The site considered here, on an SMI1/KNR4 family protein from Flavobacterium alkalisoli, mixes hydrophobic side chains with charged and polar ones across strands, helices and loops. A binder faces the problem of covering the oily parts without leaving nearby charges cut off from both water and a partner. The binder is a nanobody, and each chain is numbered sequentially rather than by an antibody scheme. All structures and binding effects are computed, and none has been tested by experiment.

Target: MLEDIIDILKKNNIKPEPLFVEEINRFEKSCGVIFPATYKSFLQEMGKGAGHFMLGSDVFHKDIVDLSEGAKELIEENNLPQLPENAYVFWMHQGYQVAWFICNGNPNPDVYFFTEGEGSKDYVIMGTFTDFLDIQLQMSGLK

Starting nanobody: EVQLVESGGGLVQAGGSLRLSCVASGITISTRAMAWYRQPPGNERDWVATIYKSSTYYADSVKGRFTVSRDNAKNTLYLQMNSLEPEDTATYYCWDIMKDIWGQGTLVTVSS

In silico complex, binder last:
């Protein structure tokens, strides 16, 4: 599921910091959704951090617990449609970029992405959750 | 430095077809999430299509009519537009999503 990503972190001497199953279960319950399998794997492998991988983004457990308010603000300010109730914001970058997926039983869901910029833009679909992580490896300079 | 240069726009009658190109330099598009956006006259930019690896995604308004593809050897992104409608009139841009890099755009005008 995340084997290629873990191999790249290992090659770069990055020790991922896991979130344990009990923590994941409590987190999932508190969010009121059923997390996709690939997202659970992400949390299990590196949910507490992964060195400089995605440094500067809110994606690890400590940072993501407050993302829904920031994402809602960004979406409203840019006149985008309100997120559906089964949407889960898993990533935000410095208050101007946001990513979410729909928790509908797909184990590796499509990622919706919005970036604030000059003029309004619509959101895009930019790949699956595992594709998003692969892109982030490139952005972090790890591959 | 990364550069994206769109071309292939022009005037076409409704029901016609056009193929847009976006030539990239400074990046290898085969490793990037790339998108087409369009900006109708007097309106905001709208997402059209995304390509990453072998996956493609389309806005509902163009699904079944537009096809995004690429030629990795030419480092070029394409948008094949069929069954064009006046509502498709816009300036079309290619975009490196995560780098937030845009081209200058190419104008498509669909006359009725």
């Amino acid at each position: 599921m995340l084997e290629d990503i873990i191999d790249i972190l290992k090659k770069n001497n990055i020790k991922p910091e896991p979130l344990f199953v009990e923590e994941i279960n409590r987190f999932e319950k508190s969010c009121g959704v059923i997390f996709p399998a690939t997202y659970k794997s992400f949390l299990q492998e590196m949910g507490k951090g992964a060195g400089h991988f995605m440094l500067g983004s809110d994606v690890f457990h400590k940072d993501i617990v407050d993302l829904s308010e920031g994402a809602k603000e960004l979406i409203e300010e840019n006149n985008l449609p309100q997120l559906p109730e089964n949407a889960y914001v898993f990533w935000m970058h410095q208050g101007y970029q946001v990513a979410w997926f729909i928790c509908n039983g797909n184990p590796n869901p499509d990622v919706y992405f919005f970036t604030e910029g000059e003029g309004s833009k619509d959101y895009v679909i930019m790949g699956t959750f595992t594709d998003f992580l692969d892109i982030q490896l490139q952005m972090s300079g790890l591959k | 430095e990364v550069q994206l240069v769109e071309s292939g726009g022009g005037l076409v009658q409704a029901g016609g077809s056009l193929r847009l190109s976006c030539v990239a330099s400074g990046i290898t598009i085969s490793t990037r999430a790339m998108a087409w956006y369009r900006q109708p006259p007097g309106n905001e930019r709208d997402w059209v299509a995304t390509i990453y690896k072998s996956s493609t995604y389309y806005a509902d308004s163009v699904k079944g009519r537009f096809t995004v593809s690429r030629d990795n050897a030419k480092n070029t992104l394409y948008l094949q537009m069929n069954s064009l409608e006046p509502e498709d009139t816009a300036t079309y841009y290619c975009w490196d999503i995560m780098k937030d890099i845009w081209g200058q755009g190419t104008l498509v005008t669909v006359s009725s």

The starting design, which has no reliable modeled pose, is the first running best.

## Mutant 1: positions 50 and 52

This mutant has glycine in place of Thr50 and lysine in place of Tyr52, both in the nanobody's CDR2 loop. Neither old residue can be assigned contacts. It ranks lower and is set aside. Its pose is also uncertain, so contacts cannot explain the drop.

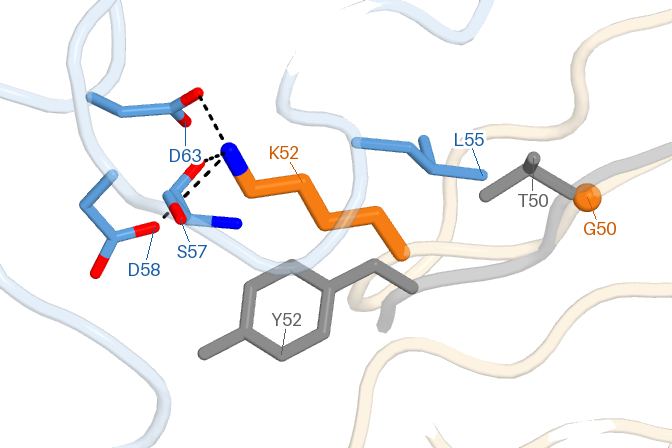
Lysine in place of Tyr52 and glycine in place of Thr50 near target Leu55, Ser57, Asp58 and Asp63, with the old binder laid onto the new pose (old side chains gray, new orange, target blue). Dashes in these pictures mark polar contacts in a single prediction; the text counts only contacts that most of the models share.

## Mutant 2: positions 57 and 99

Glycine goes in place of Tyr57 in CDR2, and arginine in place of Lys99 in CDR3, again with no dependable contacts beforehand. Predicted affinity is higher, and this becomes the running best. A pose now emerges in which Gly57 grazes target Ile125 while Arg99 brushes target Gln138 and Met139. Such light contacts explain little, and neither change can be credited alone.

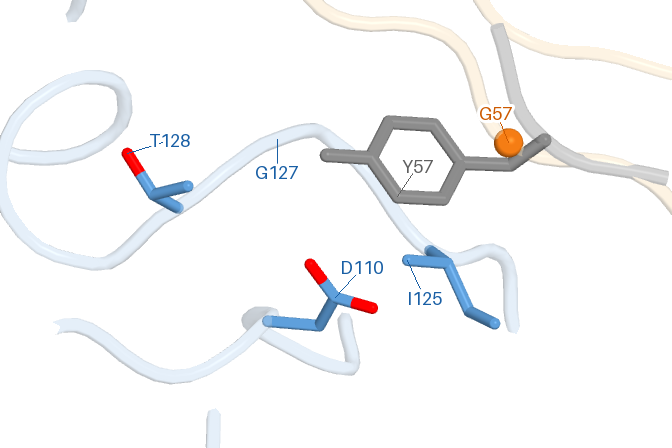
Glycine in place of Tyr57, with target Asp110, Ile125, Gly127 and Thr128.

## Mutant 3: positions 55 and 98

The changes are tyrosine in place of Ser55 in CDR2 and serine in place of Met98 in CDR3. Ser55 hydrogen-bonds to target Asp131, and Met98 lies against target Phe113, Met126 and Met139. The mutant is predicted to bind far more weakly, and the model no longer settles on a pose. Serine is probably too small and polar for that hydrophobic cluster, though the bulk added at 55 may also cost.

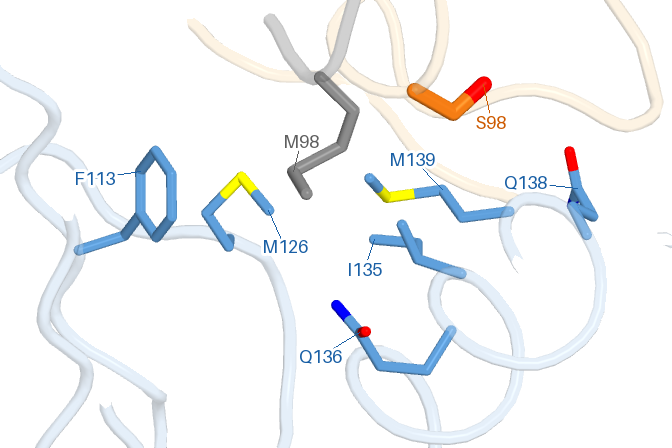
Serine in place of Met98, with target Phe113, Met126, Ile135, Gln136, Gln138 and Met139.

## Mutant 4: position 57

The only change is arginine in place of Gly57, which just reaches target Ile125. The mutant comes out far ahead in the prediction and takes over as the running best. Arg57 lies along target Asp110, Ile125 and Gly127 and forms a salt bridge with Asp110. Arginine likely suits this spot because its long stem covers nonpolar surface while its positive tip meets an acid. The gain comes even though the nanobody's Thr31 backbone and Tyr52 lose hydrogen bonds to target Gln138, and its Thr50 stops packing against target Ile125.

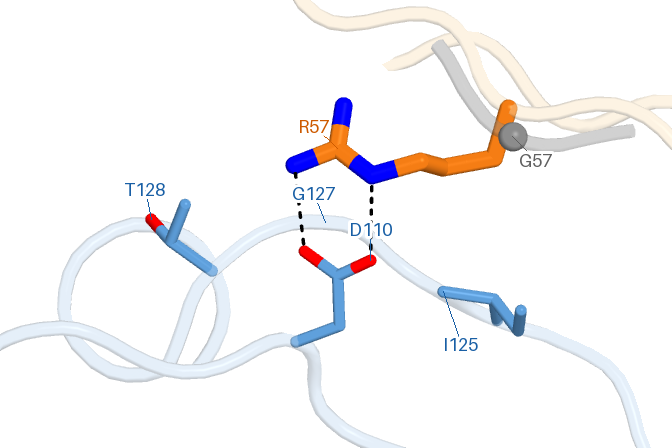
Arginine in place of Gly57, with target Asp110, Ile125, Gly127 and Thr128.

## Mutant 5: positions 57 and 99

Here the nanobody has tyrosine in place of Arg57, the partner of target Asp110, and serine in place of Arg99, which rests on target Met139. It ranks much lower. Tyr57 covers the same target residues as arginine but forms no salt bridge, and Ser99 makes no lasting contact. The nanobody's Ser55 also loses its bond to target Asp131, although its Thr50 and Tyr52 recover the contacts lost in mutant 4. Packing at 57 may be insufficient without the charge, but the change at 99 clouds that inference.

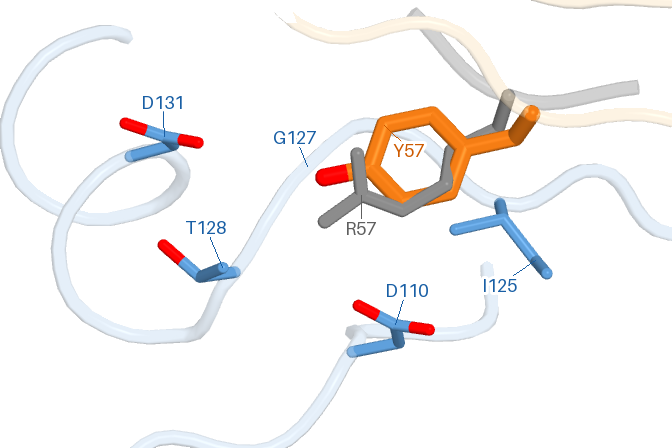
Tyrosine in place of Arg57, with target Asp110, Ile125, Gly127, Thr128 and Asp131.

## Mutant 6: positions 54 and 95

This mutant carries aspartate in place of Ser54, a CDR2 residue with no stable target contact, and valine in place of Trp95, a CDR3 residue that leans on target Thr115. It is predicted to bind more tightly, and both changes join the running best. Neither new side chain holds a contact with the target. Elsewhere, the backbone of the nanobody's Met98 gains a hydrogen bond to target Gln97, and its Glu44 leaves target Lys121. Removing the large ring may let CDR3 settle differently, but the two changes are not tested apart.

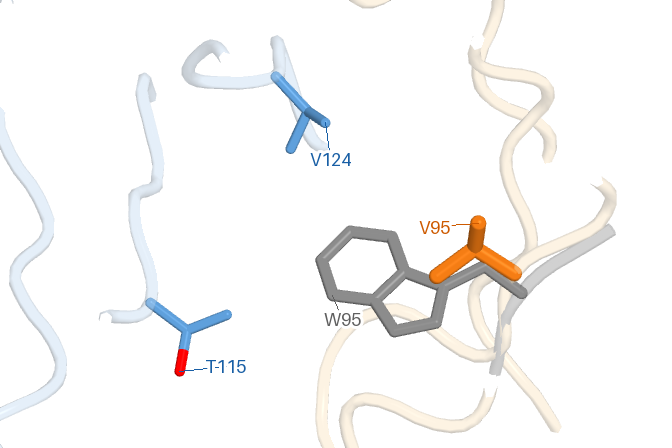
Valine in place of Trp95, with target Thr115 and Val124.

## Mutant 7: position 55

Proline goes in place of Ser55, whose hydrogen bond is to target Asp131. Predicted affinity is far lower. Pro55 keeps no contact, and the interface shifts: the nanobody's Arg57 stops packing on target Asp110, and its Trp47 loses a backbone hydrogen bond to target Asp122. A new salt bridge from nanobody Arg45 to target Glu118 does not make up the difference. Proline cannot donate a hydrogen bond and restricts the backbone, so both the missing bond and an altered loop shape are plausible causes.

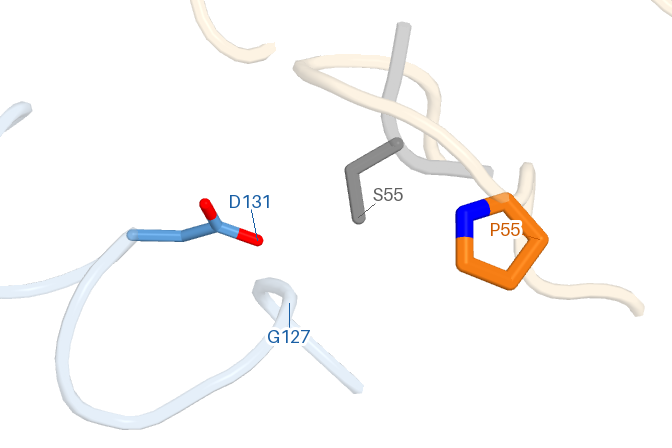
Proline in place of Ser55, with target Gly127 and Asp131.

## Mutant 8: position 32

In CDR1, the change is tyrosine in place of Arg32, which only skims target Gln138. The mutant comes out behind in the prediction. Tyr32 does pack against target Met139, so the contacts leave the result unexplained. Giving up a positive charge near an acidic target is one possible cost.

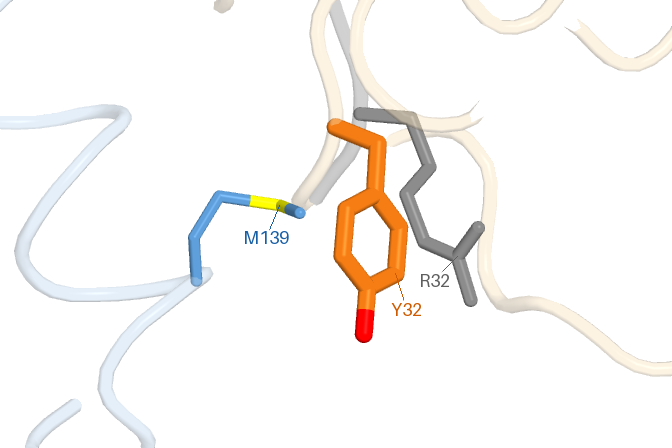
Tyrosine in place of Arg32, with target Met139.

## Mutant 9: positions 53 and 57

The changes, both in CDR2, are glutamate in place of Lys53 and histidine in place of Arg57. Lys53 pairs with target Asp134 but sits near the like charge of target Lys143, while Arg57 pairs with target Asp110. This mutant ranks lower. Glu53 reverses the arrangement, pairing with Lys143 and facing repulsion from Asp134. His57 still covers Ile125 and Gly127 but offers Asp110 only a hydrogen bond. With one charge conflict traded for another at 53, the lost salt bridge at 57 is a plausible, though unisolated, cause.

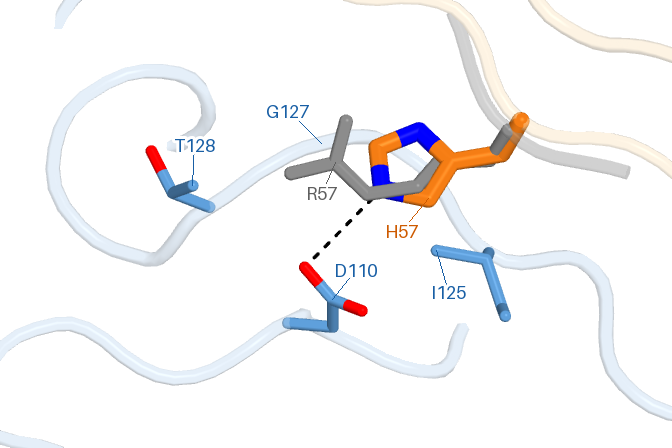
Histidine in place of Arg57, with target Asp110, Ile125, Gly127 and Thr128.

## Mutant 10: positions 52 and 57

This mutant has phenylalanine in place of Tyr52 and tyrosine in place of Arg57. Tyr52 hydrogen-bonds to target Asp134 and Gln138 and packs against Asp134 and Ile135, and Arg57 holds target Asp110. Predicted binding is much weaker, with no trustworthy pose. Both new residues offer packing surface, but the hydroxyl at 52 and the charge at 57 are gone, which suggests that at least one of these polar groups matters.

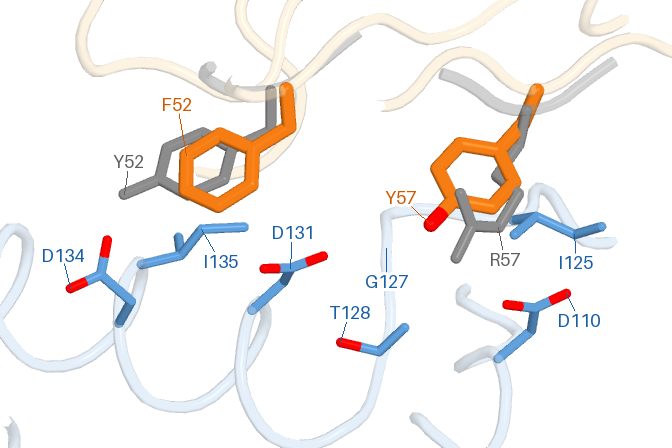
Phenylalanine in place of Tyr52 and tyrosine in place of Arg57, with target Asp110, Ile125, Gly127, Thr128, Asp131, Asp134 and Ile135.

## Mutant 11: positions 55 and 99

Tyrosine goes in place of Ser55, which bonds to target Asp131, and isoleucine in place of Arg99, which lies on target Met139. Predicted affinity is lower. Tyr55 hydrogen-bonds to target Asp110 instead and spreads over Asp110, Ile125, Gly127 and Thr128, while Ile99 hardly reaches Met139. The nanobody's Ala33, Trp47 and Tyr52 lose contacts with target Ile135, Asp122 and Asp134, respectively. The large ring may displace the binder as it enters the patch Arg57 uses, although the shorter side chain at 99 could also contribute.

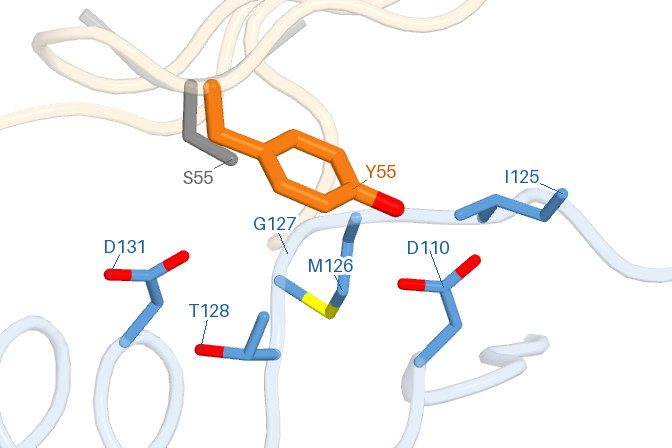
Tyrosine in place of Ser55, with target Asp110, Ile125, Met126, Gly127, Thr128 and Asp131.

## Mutant 12: positions 31 and 97

The nanobody receives glycine in place of Thr31 in CDR1 and threonine in place of Ile97 in CDR3. Thr31 has only a glancing contact with target Gln138, whereas Ile97 sits against target Phe113, Val124 and Met126. The mutant falls far behind in the prediction, and its placement becomes uncertain. A smaller, polar side chain on that hydrophobic patch is the likelier cause, though glycine may also loosen CDR1.

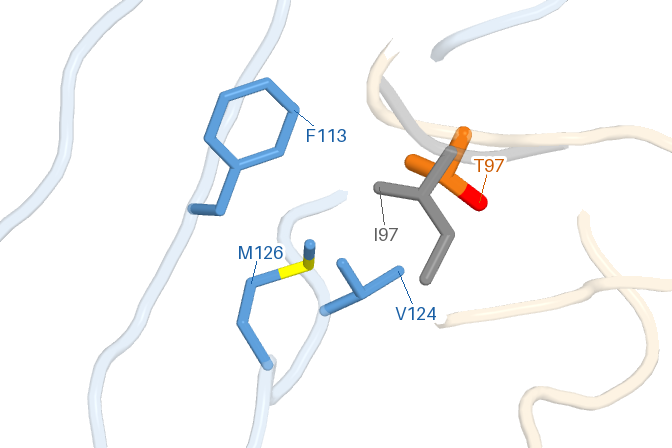
Threonine in place of Ile97, with target Phe113, Val124 and Met126.

## Mutant 13: positions 55 and 57

Threonine in place of Ser55 is combined with tyrosine in place of Arg57. The old residues engage target Asp131 and Asp110, respectively. The mutant ranks far lower and yields no dependable pose. Threonine keeps a hydroxyl, but its extra methyl group may fit poorly. Since tyrosine at 57 also features in other large drops, this says little about threonine alone.

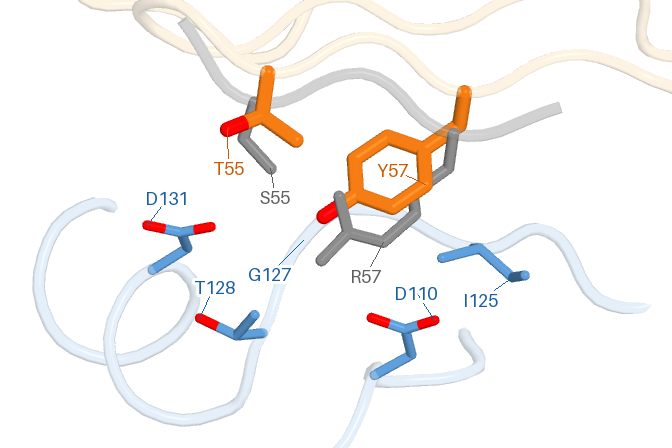
Tyrosine in place of Arg57 and threonine in place of Ser55, with target Asp110, Ile125, Gly127, Thr128 and Asp131.

## Mutant 14: positions 52 and 57

This mutant has arginine in place of Tyr52, which contacts target Asp134, Ile135 and Gln138, and glutamate in place of Arg57, which pairs with target Asp110. It is predicted to bind far more weakly, and no clear pose remains. In the earlier arrangement, Glu57 would bring a negative charge up to Asp110, and Arg52 would lack the ring that covers Ile135. Either could account for the loss.

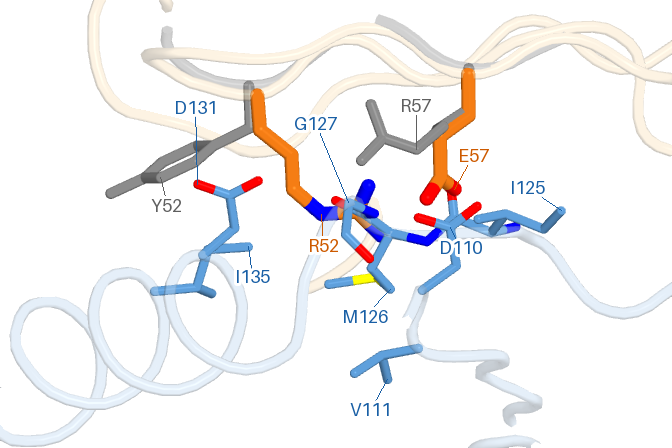
Arginine in place of Tyr52 and glutamate in place of Arg57, laid onto the earlier design's pose, with target Asp110, Val111, Ile125, Met126, Gly127, Asp131 and Ile135.

## Mutant 15: positions 53 and 57

Glycine goes in place of Lys53 and phenylalanine in place of Arg57, the residues that form salt bridges with target Asp134 and Asp110. Predicted affinity is much lower. Gly53 has no persistent contact, and Phe57 covers target Ile125 and Gly127 but leaves Asp110. The nanobody's Ala33 and Met98 also come away from target Ile135, and Met98 loses its backbone bond to target Gln97. The charge pairs in CDR2 may therefore help seat the hydrophobic contacts of the other loops.

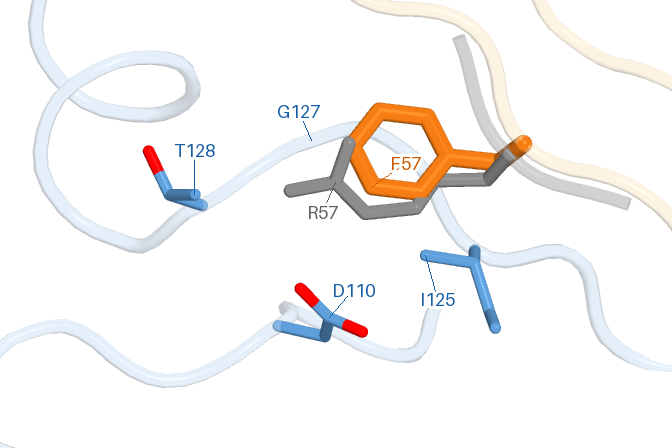
Phenylalanine in place of Arg57, with target Asp110, Ile125, Gly127 and Thr128.

## Mutant 16: positions 52 and 99

The changes are glutamate in place of Tyr52, which engages target Asp134, Ile135 and Gln138, and threonine in place of Arg99, which rests on target Met139. The mutant comes out far behind in the prediction, with no settled pose. Glutamate would put a negative charge near target Asp131 and Asp134 while removing the ring, and threonine may be too short to reach Met139. Their shares of the loss cannot be separated.

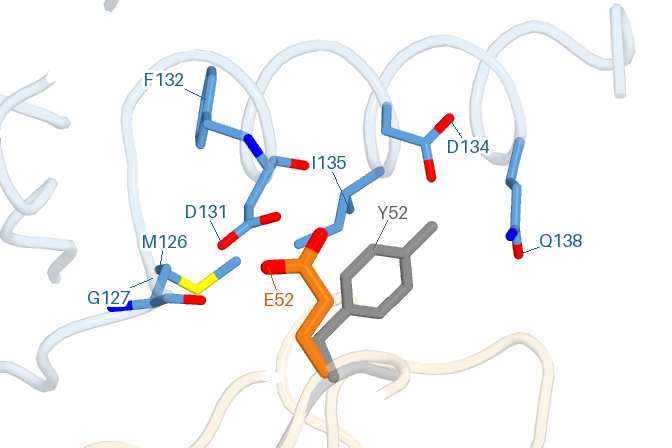
Glutamate in place of Tyr52, laid onto the earlier design's pose, with target Met126, Gly127, Asp131, Phe132, Asp134, Ile135 and Gln138.

## The overall best design

Mutant 6 is the best design, ranking far higher than the start and having a confidently modeled interface. It carries aspartate in place of Ser54, arginine in place of Tyr57, valine in place of Trp95 and arginine in place of Lys99.

Final nanobody: EVQLVESGGGLVQAGGSLRLSCVASGITISTRAMAWYRQPPGNERDWVATIYKDSTRYADSVKGRFTVSRDNAKNTLYLQMNSLEPEDTATYYCVDIMRDIWGQGTLVTVSS

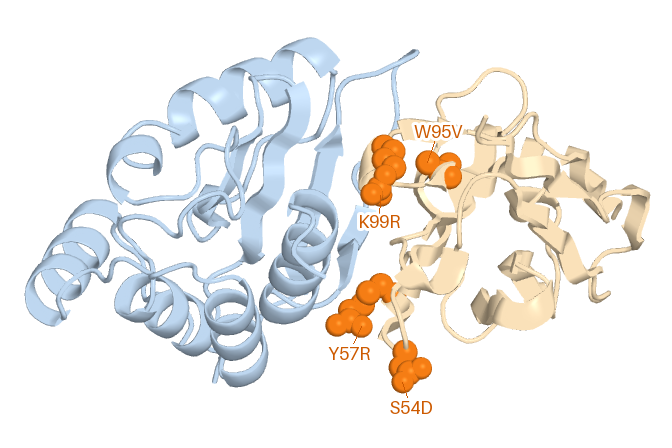
The whole final complex, with the target pale blue, the binder pale orange and the side chains that differ from the start as orange spheres.

## What this target wants

The predictions favor a hydrophobic center flanked by partners for the target's aspartates. In the center, the nanobody's Ile97 and Met98 cover target Phe113 and Met126, with Met98 also reaching target Trp91, Ile135 and Met139. The nanobody's Arg99 adds packing on Met139. Its framework residues Tyr37, Arg45, Trp47 and Trp102 line the target stretch from Lys121 to Ile125, and its Asp100 pairs with Lys121, though no mutant changes these residues.

In CDR2, the best-supported choice is a long, positive side chain at 57, facing target Asp110. The predictions also favor a small hydrogen-bond donor at 55 for target Asp131, a ring with a hydroxyl at 52 for target Asp134, Ile135 and Gln138, and lysine at 53 for Asp134.

They disfavor proline at 55 and tyrosine at 32, each tested alone. On the weaker evidence of paired changes, they also disfavor acids at 52, 53 or 57, aromatics at 57, bulk at 55, small polar residues at 97 or 98, and shorter side chains at 99. Added contact surface does not by itself raise predicted affinity here, so the models favor keeping the charge pairs and hydrogen bonds intact around the hydrophobic center.